# Nanobody variants against a bacterial HTH cro/C1-type domain-containing protein

The target, a bacterial HTH cro/C1-type domain-containing protein: MKYKTLSQVHTEAMNDHEYSAAFEAEEASELLRETLATWRKDAGLTSAQVAERMGIKAPTISRMEKNASRMSIQTLVRYARACGVNFKIQQV

The starting nanobody, numbered sequentially and not by an antibody scheme: QLQLVESGGGLVQAGGSMRLSCAASGSIKPYIMGWHRQAPGKQRELVAAIVSTRTHYDDSVKGRFTISRDNTKNTVYLQMNSLKVEDTAVYYCARENPFIVGDTNWGQGTQVTVSS

Predicted starting complex, target first:
């Protein structure tokens, strides 16, 4: 018997155009913001400490985290590296 | 570290109702939230899930169980009605980031026992 996972539920829901549009409009950006905050907190860093590692001002980090979906890929990689994170983009 | 704490389990008569709660120490809104259960000698199985505006239920609980959430309290609920003996299990709350492989956080579980 095959048991369904949370990831499978999400993947199946994304095949529904109404659901995927709502998720992309509302939740994906918040999830990215939460992901960035989690990377920073797991590294034991404050926003100011990340800013120092990136060579930018602390208020800029706060604004970046709030607007994570507008971040360039280059900036995302720099933020991740400051938190000690390496990531890949993976097709699903 | 994210903490998920289930409560509300206990003993209930068949045909009865029970409401489980799962309090999260962090945000739940953009995540997939779910309830799983594991009966003695069986594998853990998904019971219900909620993400954004969508809910999902296992066929065995459709029409009897309702998942809901309060994003301001970071709490997820499972309303269980018309309980059957076969609903007896440890119920676990889970939070998953669908963009990160293996990013599922689990609670410690709450026992639900349905007596005939």
């Amino acid at each position: 018997m095959k048991y369904k996972t949370l990831s499978q539920v999400h993947t199946e829901a994304m095949n529904d155009h109404e659901y995927s549009a709502a998720f992309e409009a509302e939740e994906a950006s918040e999830l990215l913001r939460e992901t960035l905050a989690t990377w920073r907190k797991d590294a034991g860093l404050t926003s100011a400490q990340v800013a120092e590692r990136m060579g930018i001002k602390a208020p800029t980090i706060s604004r970046m985290e709030k607007n994570a979906s507008r971040m360039s890929i280059q900036t995302l990689v720099r933020y991740a590296r400051a938190c000690g994170v390496n990531f890949k983009i993976q097709q699903v | 570290q994210l903490q998920l704490v289930e409560s509300g389990g206990g003993l209930v008569q068949a045909g009865g109702s029970m409401r489980l709660s799962c309090a999260a120490s962090g945000s739940i809104k953009p995540y997939i939230m779910g309830w799983h259960r594991q009966a003695p000698g069986k594998q853990r199985e998904l019971v219900a899930a909620i993400v954004s505006t969508r809910t999902h239920y296992d066929d065995s609980v459709k029409g009897r169980f309702t998942i809901s959430r309060d994003n301001t309290k970071n709490t997820v609920y499972l309303q269980m009605n018309s309980l059957k003996v076969e609903d007896t299990a440890v119920y676990y709350c889970a939070r998953e980031n669908p963009f990160i492989v293996g990013d599922t956080n689990w609670g410690q579980g709450t026992q639900v026992t349905v007596s005939s």

None of these binders has been made or tested, so every structure and every effect on binding is a prediction.

## 1. P30Y

What happens when P30Y puts a tyrosine into the binder's CDR1? The mutation is predicted to destabilize the complex severely. Proline rests against target E30 and L31, whereas the tyrosine variant cannot be placed reliably on the target. The large ring may not fit beside this helix, or the loop may depend on proline's rigidity. The starting design remains the running best.

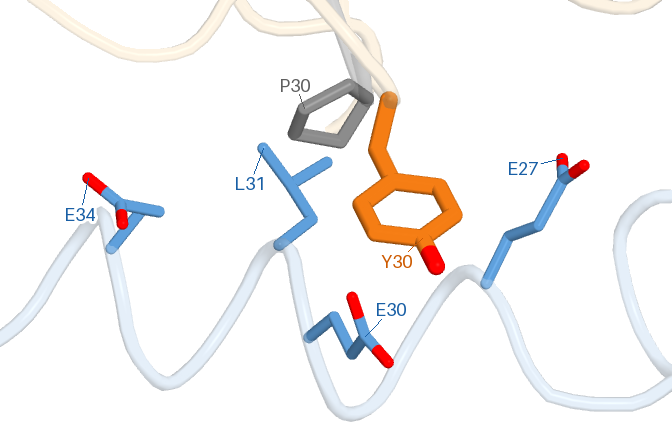
P30Y beside target E27, E30, L31 and E34, with the old side chain gray, the new one orange and target residues blue. Here and below, any dashes link polar atoms that lie close in one sampled model; the description keeps to bonds found in a majority of the models.

## 2. R54K

Does it matter if R54K exchanges one positive side chain for another in CDR2? Predicted stability is essentially unchanged. Like arginine, lysine lies against target D16 and Y19 and forms a salt bridge with D16. Arginine's guanidinium group thus seems to offer little here that an amine cannot, and the running best stays as it is.

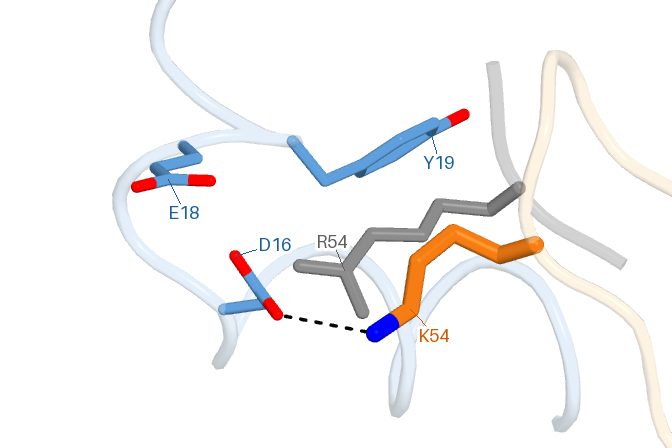
R54K with target D16, E18 and Y19.

## 3. M33V

How does the design respond to M33V in CDR1? A large destabilization of the complex is predicted, so methionine stays. It only grazes target L6, yet with valine no dependable binding arrangement emerges. That marginal contact does not explain the result. Perhaps methionine supports the nanobody's own structure in a way that a short, branched side chain cannot.

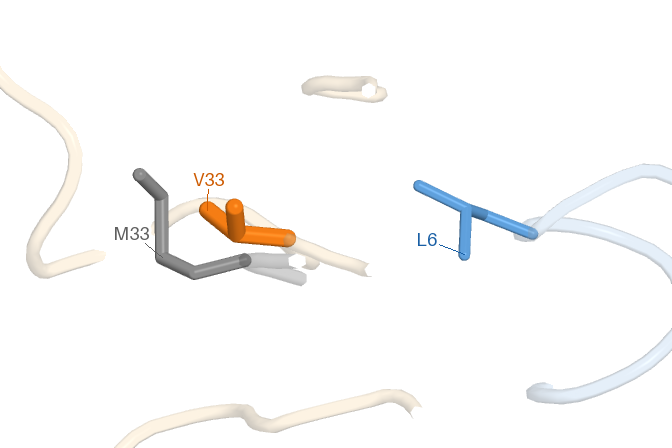
M33V near target L6.

## 4. V51Y

What follows when V51Y replaces a small CDR2 side chain with an aromatic one? It is predicted to destabilize the complex and is not kept. Valine sits against target Y19, while the variant's position on the target is uncertain. Two tyrosines can stack, but only with enough room, which this site may lack.

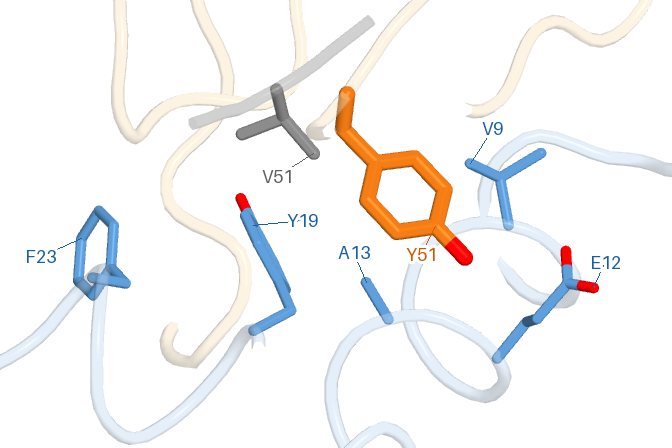
V51Y among target V9, E12, A13, Y19 and F23.

## 5. F99L

What does F99L, which removes a ring from CDR3, do to the complex? It is predicted to stabilize it. Phenylalanine contacts target F23, A28 and L31; leucine keeps F23 and L31 and meets L32 instead of A28. Elsewhere, binder S52 gains contact with target Y19. Leucine is still hydrophobic, and its branched shape plausibly fits this nonpolar patch better than a flat ring. The variant becomes the running best.

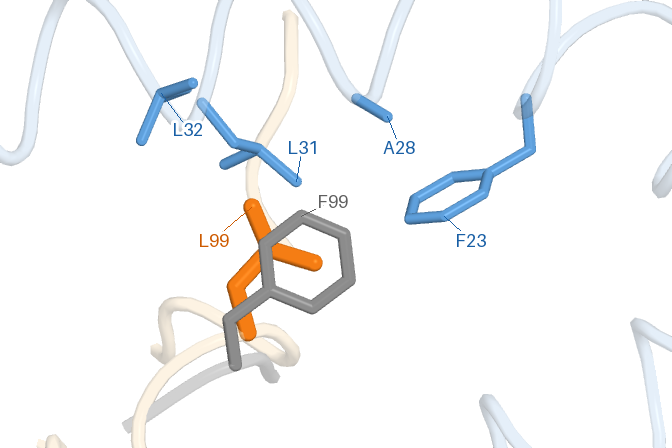
F99L with target F23, A28, L31 and L32.

## 6. V51K and L99K

Suppose V51K and L99K place lysines in CDR2 and CDR3: what then? Together they are predicted to destabilize the complex greatly, and both are dropped. In the running best, binder V51 touches target Y19 and binder L99 touches target F23, L31 and L32; the variant has no trustworthy placement. Burying charges against such surfaces is probably costly, though the cost cannot be divided between the mutations.

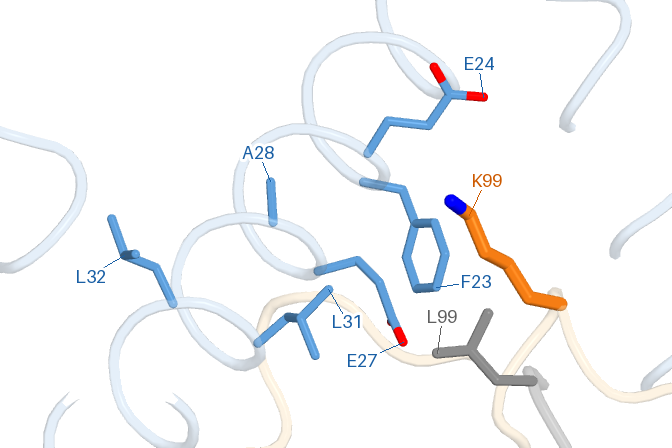
L99K with target F23, E24, E27, A28, L31 and L32.

## 7. L99Y

How does a polar aromatic fare in CDR3, with L99Y? The prediction is a strongly destabilized complex. Leucine's contacts with target F23, L31 and L32 give way to an uncertain binding mode. Since phenylalanine also trails leucine, ring shape may be part of the problem, and tyrosine adds a hydroxyl that could lack a partner in this patch. L99 is retained.

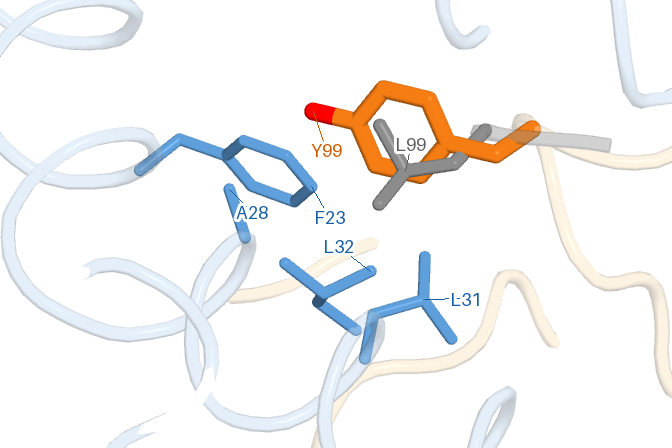
L99Y beside target F23, A28, L31 and L32.

## 8. V51G and N97K

What comes of pairing V51G in CDR2 with N97K in CDR3? The pair is predicted to destabilize the complex markedly and is set aside. Glycine retains only a trace of valine's contact with target Y19. Lysine gives up asparagine's hydrogen bond to target T35 and merely brushes target H10.

The binder also shifts. Its P30 and Y31 leave target L31, P30 meets target E26, and Y31 loses a hydrogen bond to target E34. Either mutation, or both, may remove an anchor that positions the other loops.

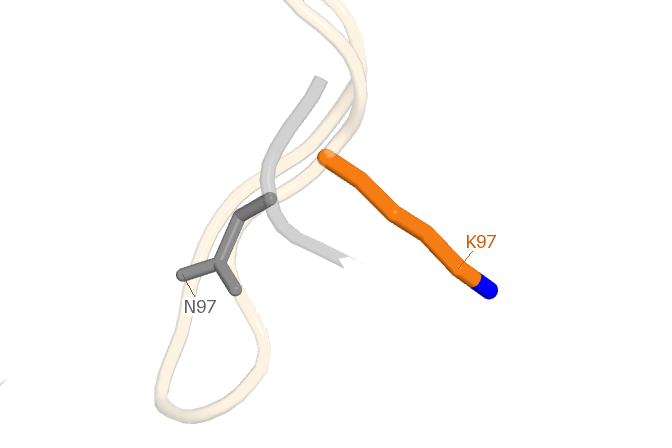
N97K, with the old binder laid onto the new pose and no target residue close enough to draw.

## 9. H56M and N97L

What if two polar residues turn hydrophobic, through H56M in CDR2 and N97L in CDR3? This is predicted to destabilize the complex heavily, leaving the running best unchanged. Histidine lies against target K4 and V9, and asparagine bonds to target T35, but the variant's contacts cannot be assigned with confidence. A leucine side chain cannot make that hydrogen bond, which is one possible cause, although neither mutation is tried alone.

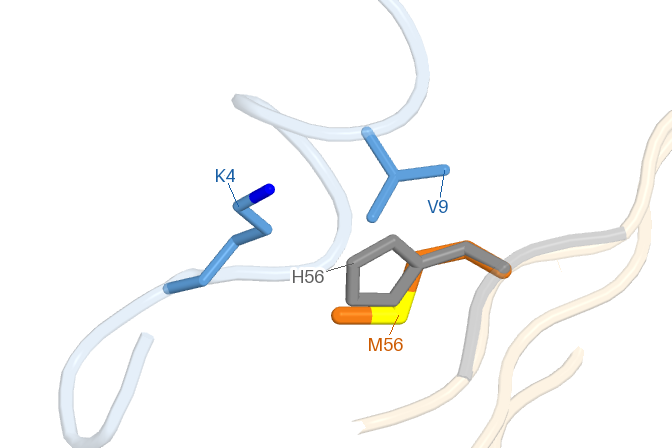
H56M near target K4 and V9, with the variant laid onto the earlier design's pose.

## 10. P30I

Where does P30I, a branched hydrophobic residue in CDR1, leave the design? It is predicted to destabilize the complex. Isoleucine keeps proline's contacts with target E30 and L31 and adds E34, but the neighboring binder K29 loses its salt bridge to E30. Taken with P30Y, this suggests that proline holds the loop in a useful shape. P30 stays.

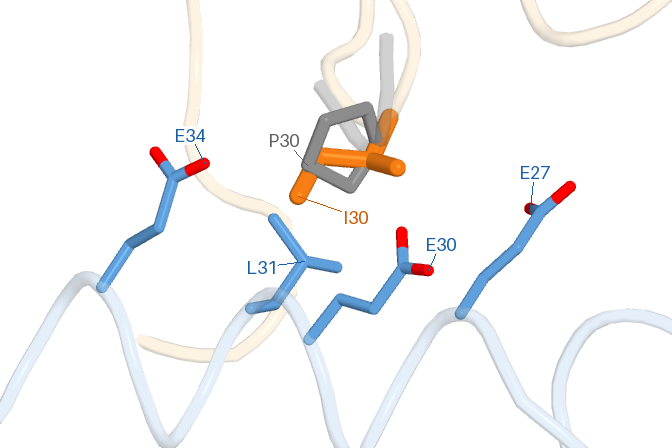
P30I with target E27, E30, L31 and E34.

## 11. K29S and H56Y

How do K29S in CDR1 and H56Y in CDR2 act together? Their predicted effect is to destabilize the complex, so neither is carried forward. Lysine forms salt bridges with target E26, E27 and E30, while serine makes no lasting contact. Tyrosine preserves histidine's contacts with target K4 and V9, and binder I32 trades target H10 for V9. The lost charge pairing is a likely cause, but this variant does not isolate it.

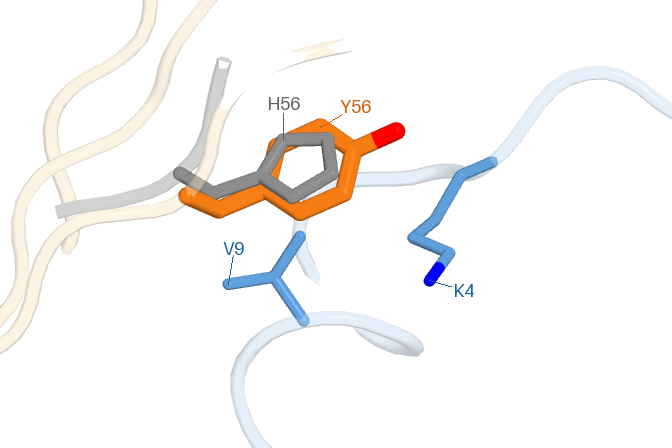
H56Y beside target K4 and V9.

## 12. S52R

What is the effect of S52R, which brings a long, positive side chain into CDR2? The mutation is predicted to stabilize the complex. Serine touches target Y19, whereas arginine reaches A22 and E27 and forms salt bridges with E26 and E27. Its length and charge appear well matched to this acidic stretch of the target. R52 joins L99 in the running best.

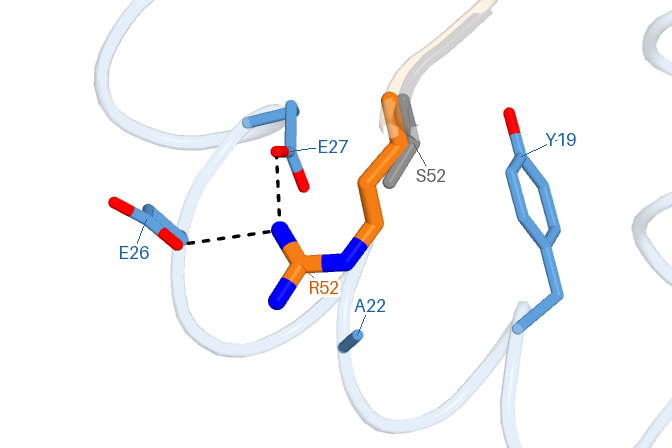
S52R with target Y19, A22, E26 and E27.

## 13. K29A and H56Y

On this background, what do K29A and H56Y do? They are predicted to leave the complex about as stable as before, and are not adopted. Binder K29 now bridges only to target E30, a link that alanine gives up. Tyrosine keeps histidine's contact with target V9 but not K4. With binder R52 engaging target E26 and E27, the lysine may matter less than in variant 11, although alanine and serine could also behave differently.

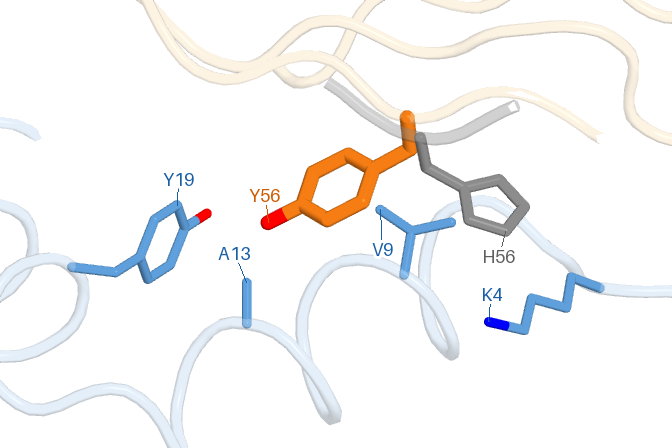
H56Y with target K4, V9, A13 and Y19.

## 14. V51R and R52N

What happens if V51R and R52N move the CDR2 arginine back by one position? A sharp destabilization of the complex is predicted. Residue 51 leaves target Y19 for H10 and E27, without a salt bridge. N52 only skims target E27, losing the contact with A22 and the bridges to E26 and E27. Binder A49, R54 and H56 also lose contacts, while binder E96 gains a hydrogen bond to the backbone of target L6. The placement of the charge seems to matter, and the running best stands.

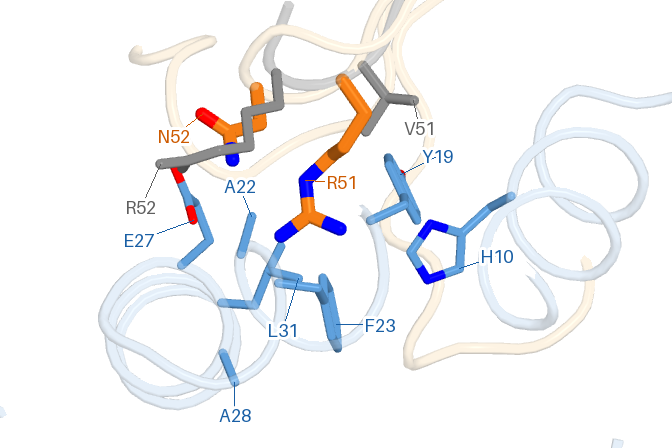
V51R and R52N among target H10, Y19, A22, F23, E27, A28 and L31.

## 15. I32V and R54F

How does the complex respond to I32V in CDR1 together with R54F in CDR2? The combination is predicted to stabilize it, and both enter the running best. Valine keeps isoleucine's contacts with target L6 and H10. Arginine touches target A13 and Y19 and bridges to D16; phenylalanine instead lies along V9, E12, A13 and D16.

Elsewhere, binder K29 gains a salt bridge to target E27, binder R52 shifts its packing from target E27 to Y19, and CDR3 loses some packing. The ring's broad contact with the helix may outweigh the lost D16 bridge, but the credit belongs to the pair.

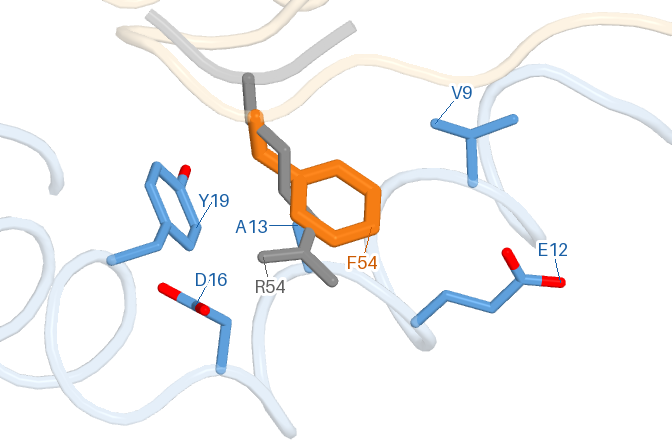
R54F with target V9, E12, A13, D16 and Y19.

## 16. V51R and H56Y

With R52 left in place, what do V51R and H56Y bring to CDR2? They are predicted to destabilize the complex substantially and are discarded. Where valine touches only target Y19, arginine hydrogen-bonds to Y19, contacts F23 and bridges to E27. Tyrosine, like histidine, meets target K4 and V9. However, binder K29 loses its bridges to target E26 and E27 and its packing against E30. The new contacts may not repay those losses and the cost of partly burying a charge.

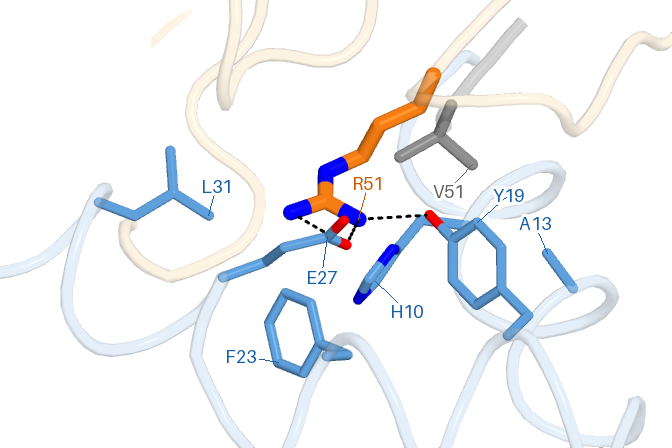
V51R with target H10, A13, Y19, F23, E27 and L31.

## 17. V51L

What difference does one extra carbon make in CDR2, with V51L? It is predicted to destabilize the complex, so valine remains. Leucine keeps target Y19 and adds V9 and H10. Although some packing is gained elsewhere, binder A49 loses target V9, and binder K29 loses its bridge to target E27 and its packing against E30. As with tyrosine, extra bulk here may disturb the surrounding fit.

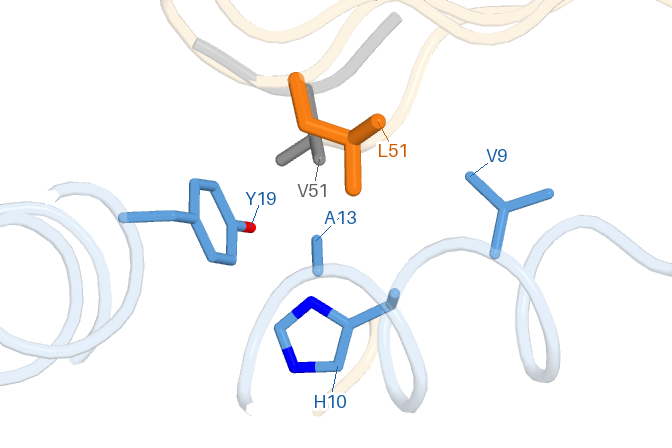
V51L beside target V9, H10, A13 and Y19.

## 18. V32F and V101A

What results when V32F enlarges a CDR1 residue and V101A trims one in CDR3? The variant is predicted to destabilize the complex severely and is not kept. Binder V32 nestles against target L6 and H10, while binder V101 hardly reaches target Q90; after the mutations, no reliable binding geometry is found. Crowding by phenylalanine is a reasonable guess, but a role for V101 in shaping CDR3 cannot be excluded.

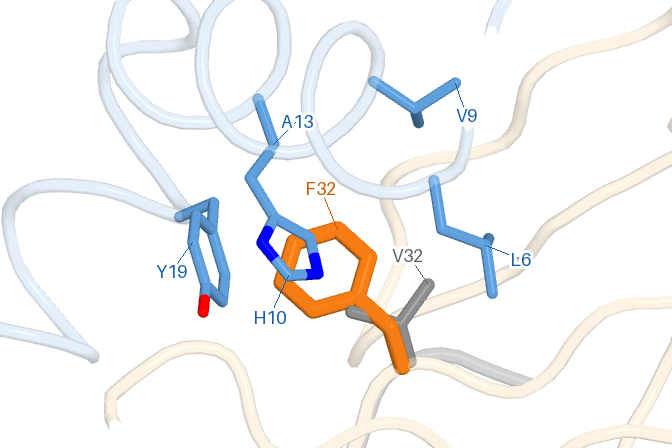
V32F among target L6, V9, H10, A13 and Y19.

## What this target wants from a binder

The best design overall carries I32V, S52R, R54F and F99L, and is predicted to form a far more stable complex than the starting nanobody.

Its sequence: QLQLVESGGGLVQAGGSMRLSCAASGSIKPYVMGWHRQAPGKQRELVAAIVRTFTHYDDSVKGRFTISRDNTKNTVYLQMNSLKVEDTAVYYCARENPLIVGDTNWGQGTQVTVSS

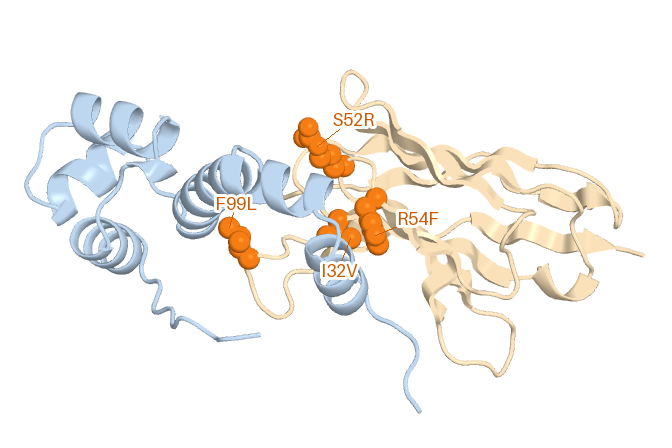
The whole final complex, with the target pale blue, the binder pale orange and the side chains that differ from the start as orange spheres.

The predictions favor nonpolar side chains of suitable size against the target's helices. On the binder, that means leucine at 99 for target F23, L31 and L32, and valine at 51 for target Y19. Valine at 32 and phenylalanine at 54 are favored as a pair, the former meeting target L6 and H10 and the latter the surface from V9 to D16.

The target's acidic E26, E27 and E30 favor positive partners, especially arginine at binder position 52, with lysine at 29 apparently more dispensable once that arginine is present. The modelled interface also has hydrogen bonds from binder Y31, E96 and N97 to target E34, S7 and T35 respectively, though none of these residues is varied alone.

The predictions also favor keeping binder P30 and M33, and avoiding extra bulk at 51 or a ring at 99, particularly tyrosine. Charge at 51 or 99, glycine at 51, phenylalanine at 32 and replacement of N97 all look risky, though that evidence comes only from paired mutations. Added contacts alone are a poor guide: a side chain seems to serve best when it suits its own patch and leaves its neighbors well placed.